# Minibinder mutations against a DUF503 domain-containing protein

The target is a DUF503 domain-containing protein.

Target sequence: MFVGTITFDLLLGDVRSLKQKRGVVRPVVAEIRRHFDVAVAEVGHTDLYRRAEIGVAVIAADSGRCAEVLDVVERHVAERPEIELLSTRRRFHSDEDDPQPSGVITPDRTGAGERERGDTHG

Starting binder sequence: GPRPLTERELATFERVARDEGLPFALLAVHRLFRQGRISRERMVSLMARAAREAGHEDLAEQFERDDFDPDEFFESFEEDDYN

This is the structural model for those sequences.
């Protein structure tokens, strides 16, 4: 069993209040939930009206399937004109993981697994 | 028709909570429930385990209350009806 996650760090350039932010972010979250077989919610920057952090989780039998789903979700987000995608972060968790995971990445990496995994696939 | 999850598989969500944060663990646990892979009671137990692993003891206690309704929790959490 694999849990794949992606975080989208979004800039909301024309937003001036938390209420206005909700009007931009809420349709994005709802469309992701409707069109893809994933769990999705705003997970960070909730106190900032010009930023949003959207989290997505997918569960599948293998990491390849997780990656396929996360790829189509990422493309969907990147194509939306009302938001600017600043960065992404992907992680994969397996029931076979050790207490000392070899796939540890830096917290500040964006859009890529650039550390010891050495690749950009999610 | 899913099989019961192993303790190793269930512990995966505690690692997600520790490494990525509680919101991601809650999303993943709810996904399992929506897939019919765990019971509602098991989902709430995992939510509490994940909350404790992430250092959110107050939320873990909230999830363990007899009057806790996970359906309402996830409606506000995932559907963003209010924040």

All structures and binding effects described here are computed, not measured.

## Round 1: T12->H

Each round mutates the template, the best design so far. In the starting binder, T12 on helix 1 rests against target M1 and H93. T12->H is a large predicted loss for binding and is dropped. The mutant has no reliable pose, so it is only a guess that the rigid, polar ring fits poorly here.

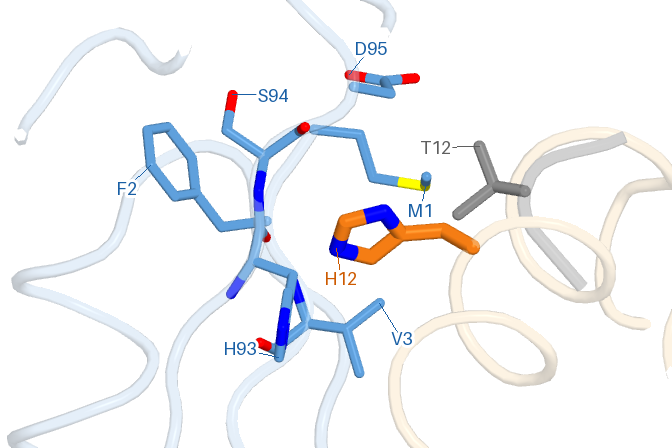
T12->H near target M1, H93 and D95, with the old side chain gray, the new one orange and target residues blue. The close-ups each come from a single predicted structure, whose polar contacts are dashed; only those that persist from model to model count as bonds in the text.

## Round 2: T12->L

The same threonine, against target M1 and H93, becomes leucine. Predicted affinity improves, and the mutant becomes the template. L12 keeps both contacts and also reaches target V3, S94 and D95, suggesting that a longer, flexible nonpolar side chain fills this patch better.

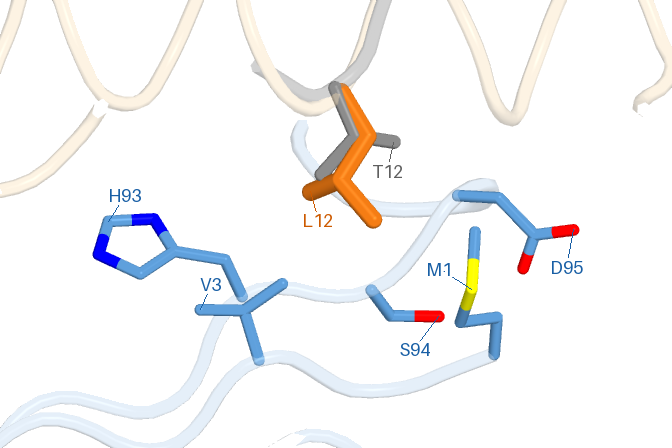
T12->L near target M1, V3 and H93, with the old binder laid onto the new pose.

## Round 3: F24->D, A28->L, F77->I

On binder helix 2, F24 lies against target T5, V43 and G55, while A28 grazes target V3, A57 and I59. Binder loop residue F77 touches target A41. The binder carrying these mutations is predicted to fall far short of the template and is dropped.

No dependable pose emerges. Burying a charge at 24 or crowding the interface at 28 could be responsible, but the effects cannot be separated.

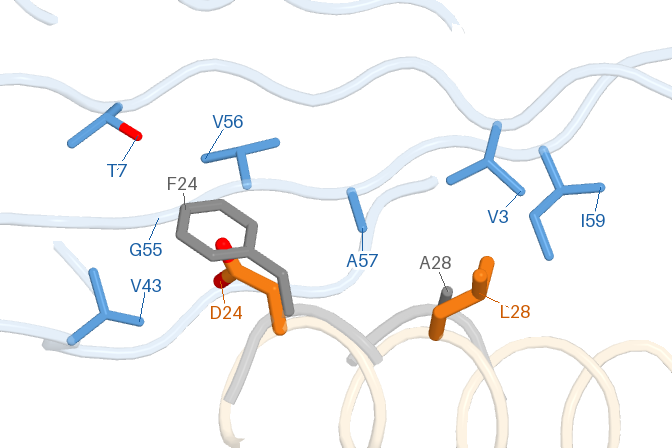
F24->D and A28->L near target V3, V43, G55 and I59, with the variant laid onto the earlier pose.

## Round 4: R31->A

Binder R31, on helix 2, contacts target D37, V38, A39 and I59, with a salt bridge to D37 and a hydrogen bond to its backbone. In the R31->A mutant, predicted binding is greatly enhanced, making it the template.

A31 only brushes target A39, A57 and I59, but the pose shifts. Binder D19 now meets target H93, binder H30 meets target A39, and binder R34 hydrogen-bonds to the backbone of target R33. Despite its salt bridge, the bulky arginine probably prevents a better overall fit.

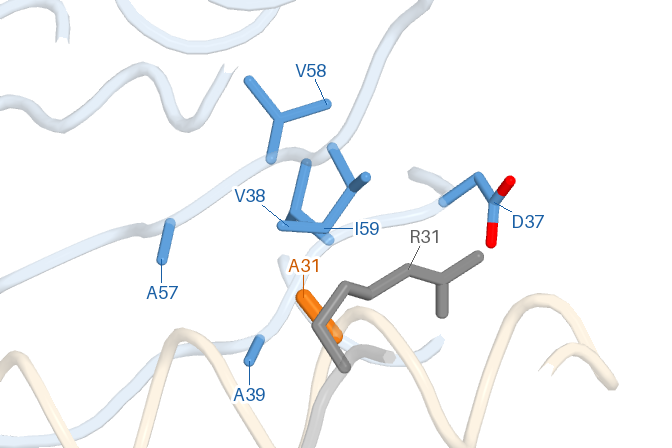
R31->A near target D37, A39, A57 and I59.

## Round 5: F77->G, E79->L, D80->A

Binder loop residue F77 touches target A41. On helix 6, E79 grazes target R26 and D80 has no lasting contact. Together, the mutations render the binder more potent in the predictions, and all three enter the template.

L79 takes over the contact with target A41. Binder A80 lies against target E42 and V43, forming a backbone-to-backbone hydrogen bond with E42, while binder E72 and E75 gain salt bridges to target R26. Glycine may let the segment settle along the target strand, though no single mutation can be credited.

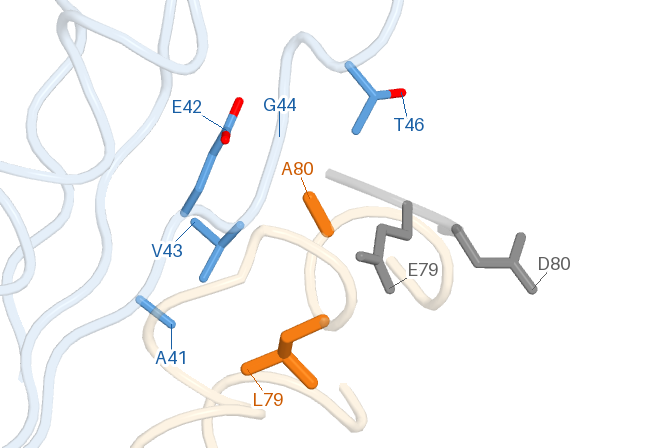
D80->A and E79->L near target A41, E42 and V43, with the old binder laid onto the new pose.

## Round 6: R3->S, P4->M, L12->Y

Binder loop residues R3 and P4 make no stable contact, while L12 covers target M1, V3 and H93 to D95. The combination is a predicted loss for binding and is dropped. Y12 adds hydrogen bonds to the target backbone at F2, V3 and H93, but binder E9 and F13 lose target M1. The ring may displace its neighbours, although the loop mutations could also contribute.

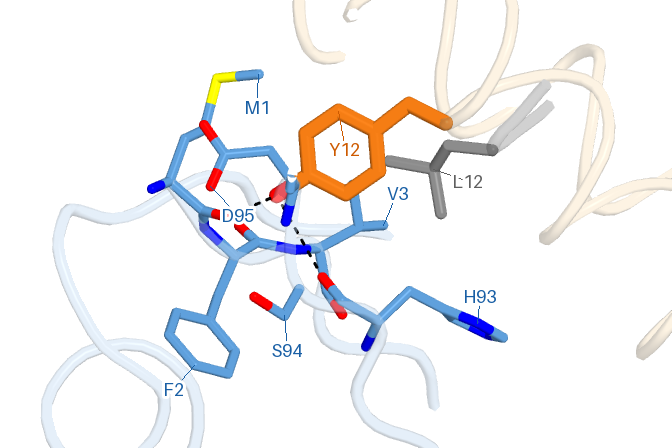
L12->Y near target M1, F2, V3 and H93.

## Round 7: L27->Y, L32->F, E72->D

On binder helix 2, L27 touches target A39, V40 and G55, and L32 touches target I59. Binder E72, on helix 5, pairs with target R26. Predicted affinity is sharply diminished versus the template, which stays.

Y27 instead meets target A41 and E42, F32 meets target A39, and D72 loses the salt bridge. Larger rings may unseat helix 2, and aspartate may be too short to reach its partner.

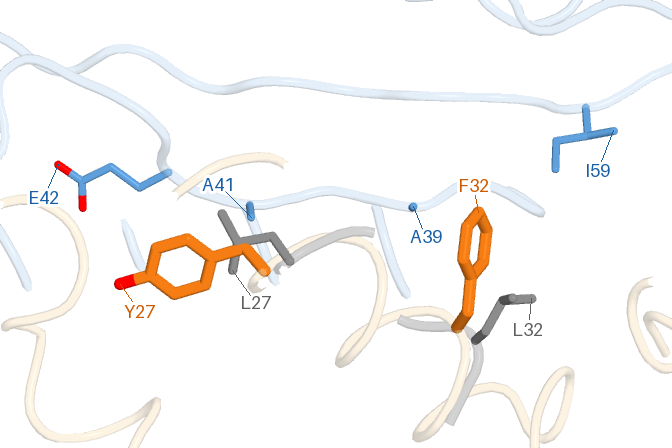
L27->Y and L32->F near target A39, A41, E42 and I59, with the old binder laid onto the new pose.

## Round 8: E20->L, E72->V, L79->R

Binder E20, on helix 1, hydrogen-bonds to target T5 and H93. Binder E72 pairs with target R26, and binder L79 touches target A41. This variant is predicted to underperform the template by a wide margin and is dropped.

L20 keeps its neighbours but cannot form those hydrogen bonds, R79 leaves target A41, and binder positions 72 and 75 both lose target R26. Any of these losses could contribute.

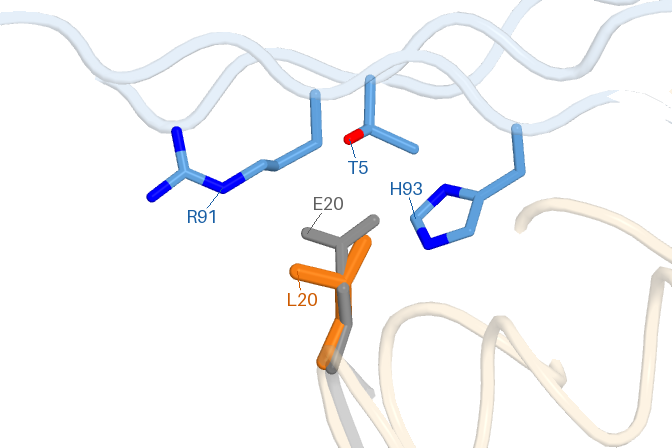
E20->L near target T5, R91 and H93.

## Round 9: R15->H

Binder R15, on helix 1, hydrogen-bonds to the backbone of target S94. With R15->H, predicted binding is preserved, and the template is unchanged. H15 leans on target H93 instead, perhaps offsetting the lost bond.

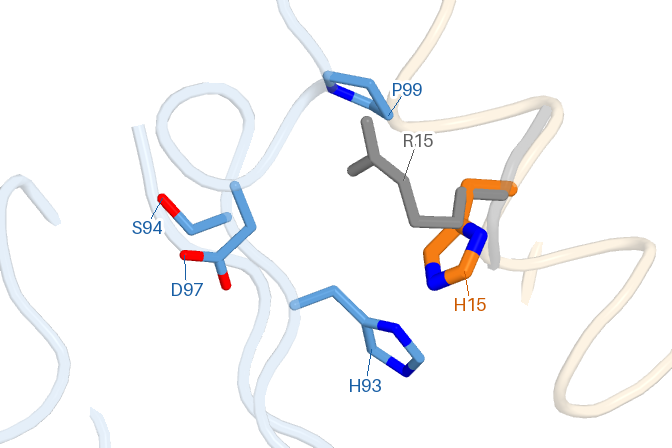
R15->H near target H93 and S94.

## Round 10: T6->R

Binder T6 sits in the loop before helix 1, without a persistent target contact. T6->R renders the binder neither more nor less potent in the predictions and is not kept. Arginine also finds no stable partner, which likely explains the result.

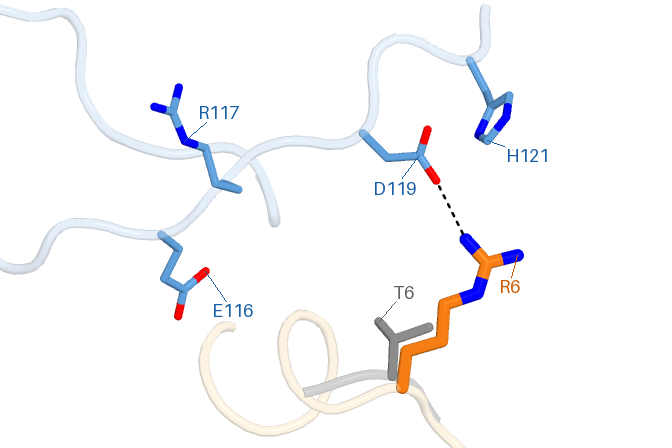
T6->R with target E116, R117, D119 and H121.

## Round 11: T6->H

The same unengaged loop threonine becomes histidine. T6->H is predicted to be binding-neutral and is not kept. H6 also stays unengaged. Binder R8 gains a salt bridge to target D95 while binder E9 and F13 lose target M1, changes that may cancel or matter little.

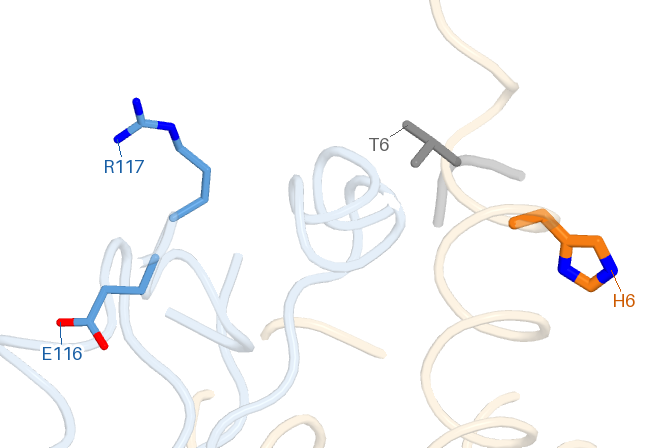
T6->H with target E116 and R117.

## Round 12: R8->Q

Binder R8, on helix 1, touches target D95 and E96 and hydrogen-bonds to the D95 backbone. Predicted affinity is retained with R8->Q, and the template stays. Q8 merely rests against target D95, suggesting that arginine's charge and hydrogen bond add little.

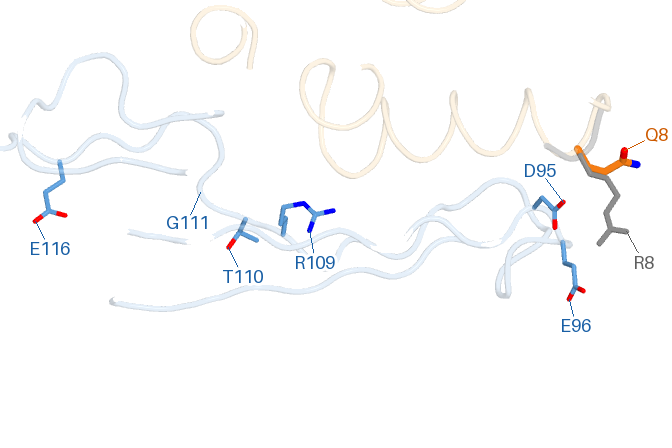
R8->Q near target D95 and E96.

## Round 13: D71->E

Binder D71, on helix 5, forms a salt bridge with target R33. The binder carrying D71->E matches the template in predicted binding and does not replace it. E71 makes the same bridge, so either acid appears to reach.

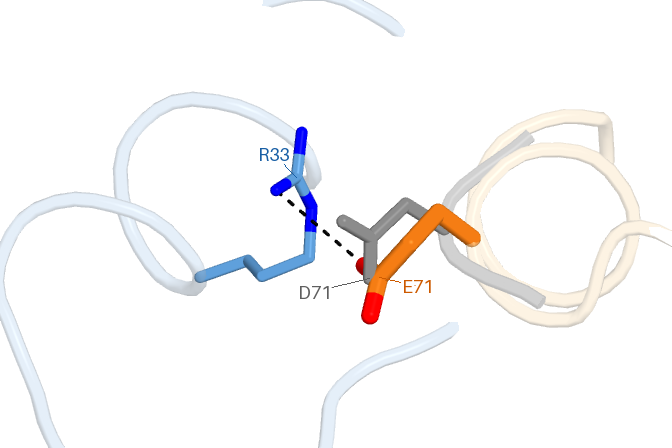
D71->E beside target R33.

## Round 14: R34->M

Binder R34, on helix 2, hydrogen-bonds to the target backbone at R33, F36 and V38. In the R34->M mutant, computed binding is preserved, and the template stays. M34 lies against target R33, D37, V38 and A39, so packing may substitute for the hydrogen bonds.

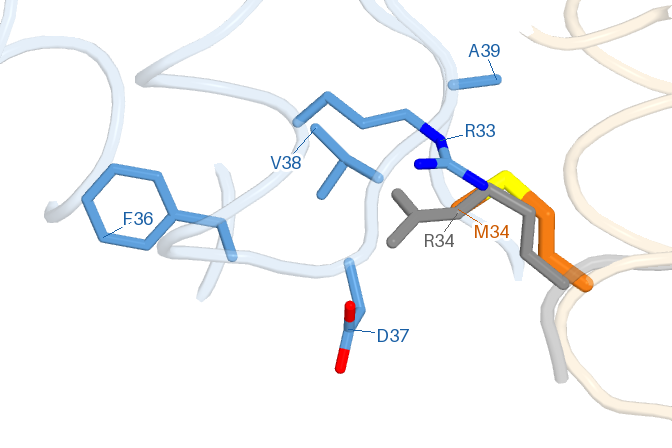
R34->M near target R33, D37, V38 and A39.

## Round 15: R8->N, L27->E, D71->S

Binder R8 contacts target D95 and E96, L27 covers target A39, V40 and G55, and D71 pairs with target R33. The mutations are predicted to render the binder far less potent and are dropped.

N8 and S71 disengage, and E27 keeps only target V40. A charge on this nonpolar patch is a plausible cause, though the lost salt bridge may also count.

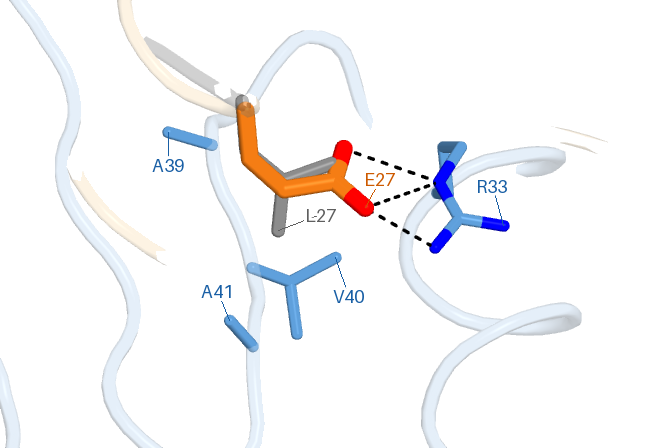
L27->E near target A39, V40 and A41, with the old binder laid onto the new pose.

## Round 16: E75->F

Binder E75, on helix 5, touches target A30 and forms salt bridges with target R26 and R33. E75->F is binding-neutral in the predictions and is not kept. F75 lies along the target helix at R26, V29, A30 and R33. This packing may make up for the lost bridges, including that of binder E72.

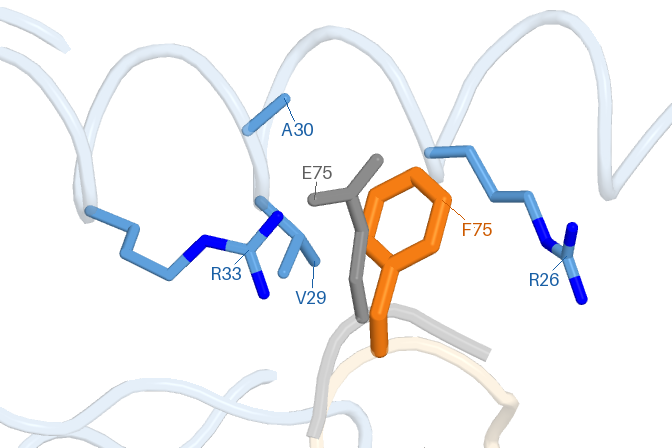
E75->F near target R26, V29, A30 and R33.

## Round 17: L12->T, R15->S, P23->V

Binder L12 covers target M1, V3 and H93 to D95, R15 bonds to the backbone of target S94, and P23 on helix 2 touches target V43. Predicted affinity is retained from the template, which stays.

T12 and S15 hydrogen-bond to the target's D95 backbone and H93, respectively, and V23 keeps target V43. Leucine's earlier advantage may depend on context or be offset by the accompanying mutations.

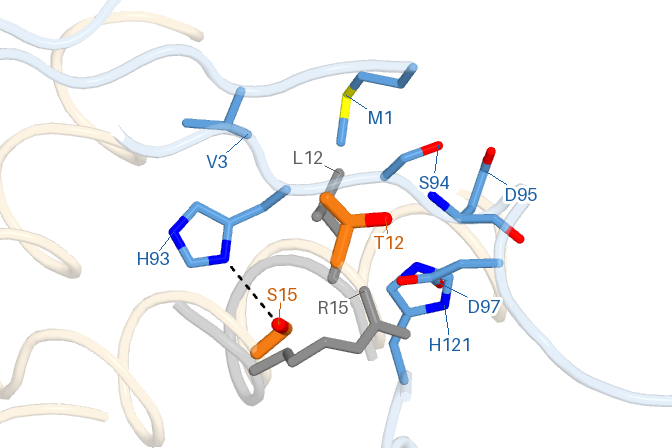
L12->T and R15->S near target M1, H93, S94 and D95.

## Round 18: L5->W, Q35->F, D71->W

Binder loop residue L5 has no lasting contact, Q35 on helix 2 hydrogen-bonds to the backbone of target I59, and D71 pairs with target R33. The combination is a predicted loss for binding and is dropped. W5 remains unengaged. F35 and W71 touch the same partners without the hydrogen bond or salt bridge, which may explain the decline.

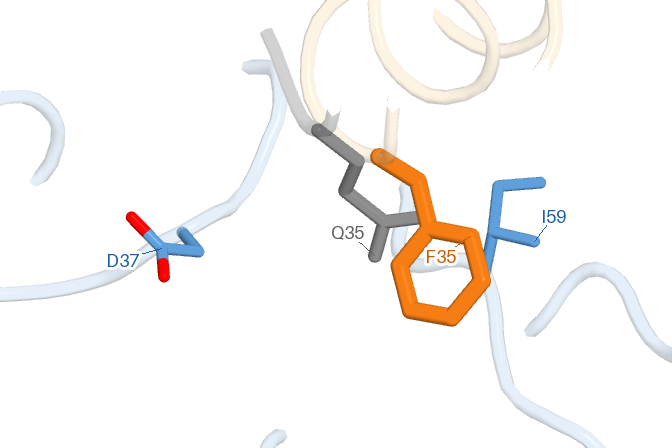
Q35->F near target D37 and I59.

## Combined design: T12->L, R31->A, F77->G, E79->L, D80->A

The best design is the template from round 5, predicted to bind far better than the start.

Final sequence: GPRPLTERELALFERVARDEGLPFALLAVHALFRQGRISRERMVSLMARAAREAGHEDLAEQFERDDFDPDEFFESGELADYN

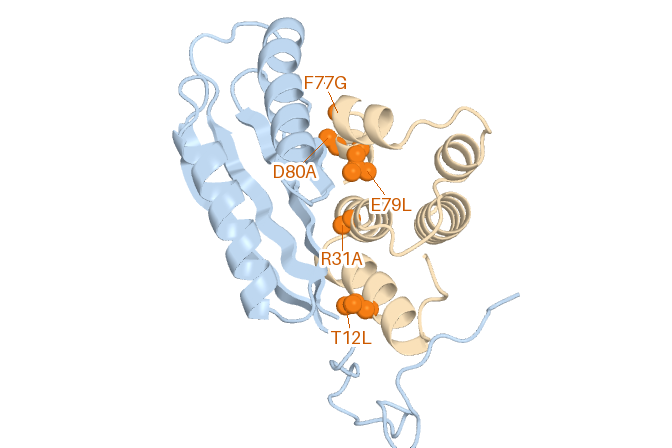
The final complex, with the target pale blue, the binder pale orange and side chains that differ from the start as orange spheres.

The predictions favor binder helices 1 and 2 fitting closely against the target's strands, with leucine at 12 and a small residue at 31. Histidine at 12 and arginine at 31 are disfavored. Evidence from combined mutations, which is less direct, supports keeping F24, L27, A28 and L32 as a nonpolar face flanked by hydrogen-bonding E20 and Q35. It argues against charge at 24 or 27 and against aromatic rings at 12, 27 or 32.

Toward the binder's C-terminus, the predictions favor G77, L79 and A80 as a set along target A41 to V43, and probably acids at 71 and 72 facing target R33 and R26. Binder positions 6, 8, 15, 34 and 75 tolerate the single substitutions tried. Overall fit appears to matter more than adding any one hydrogen bond or salt bridge.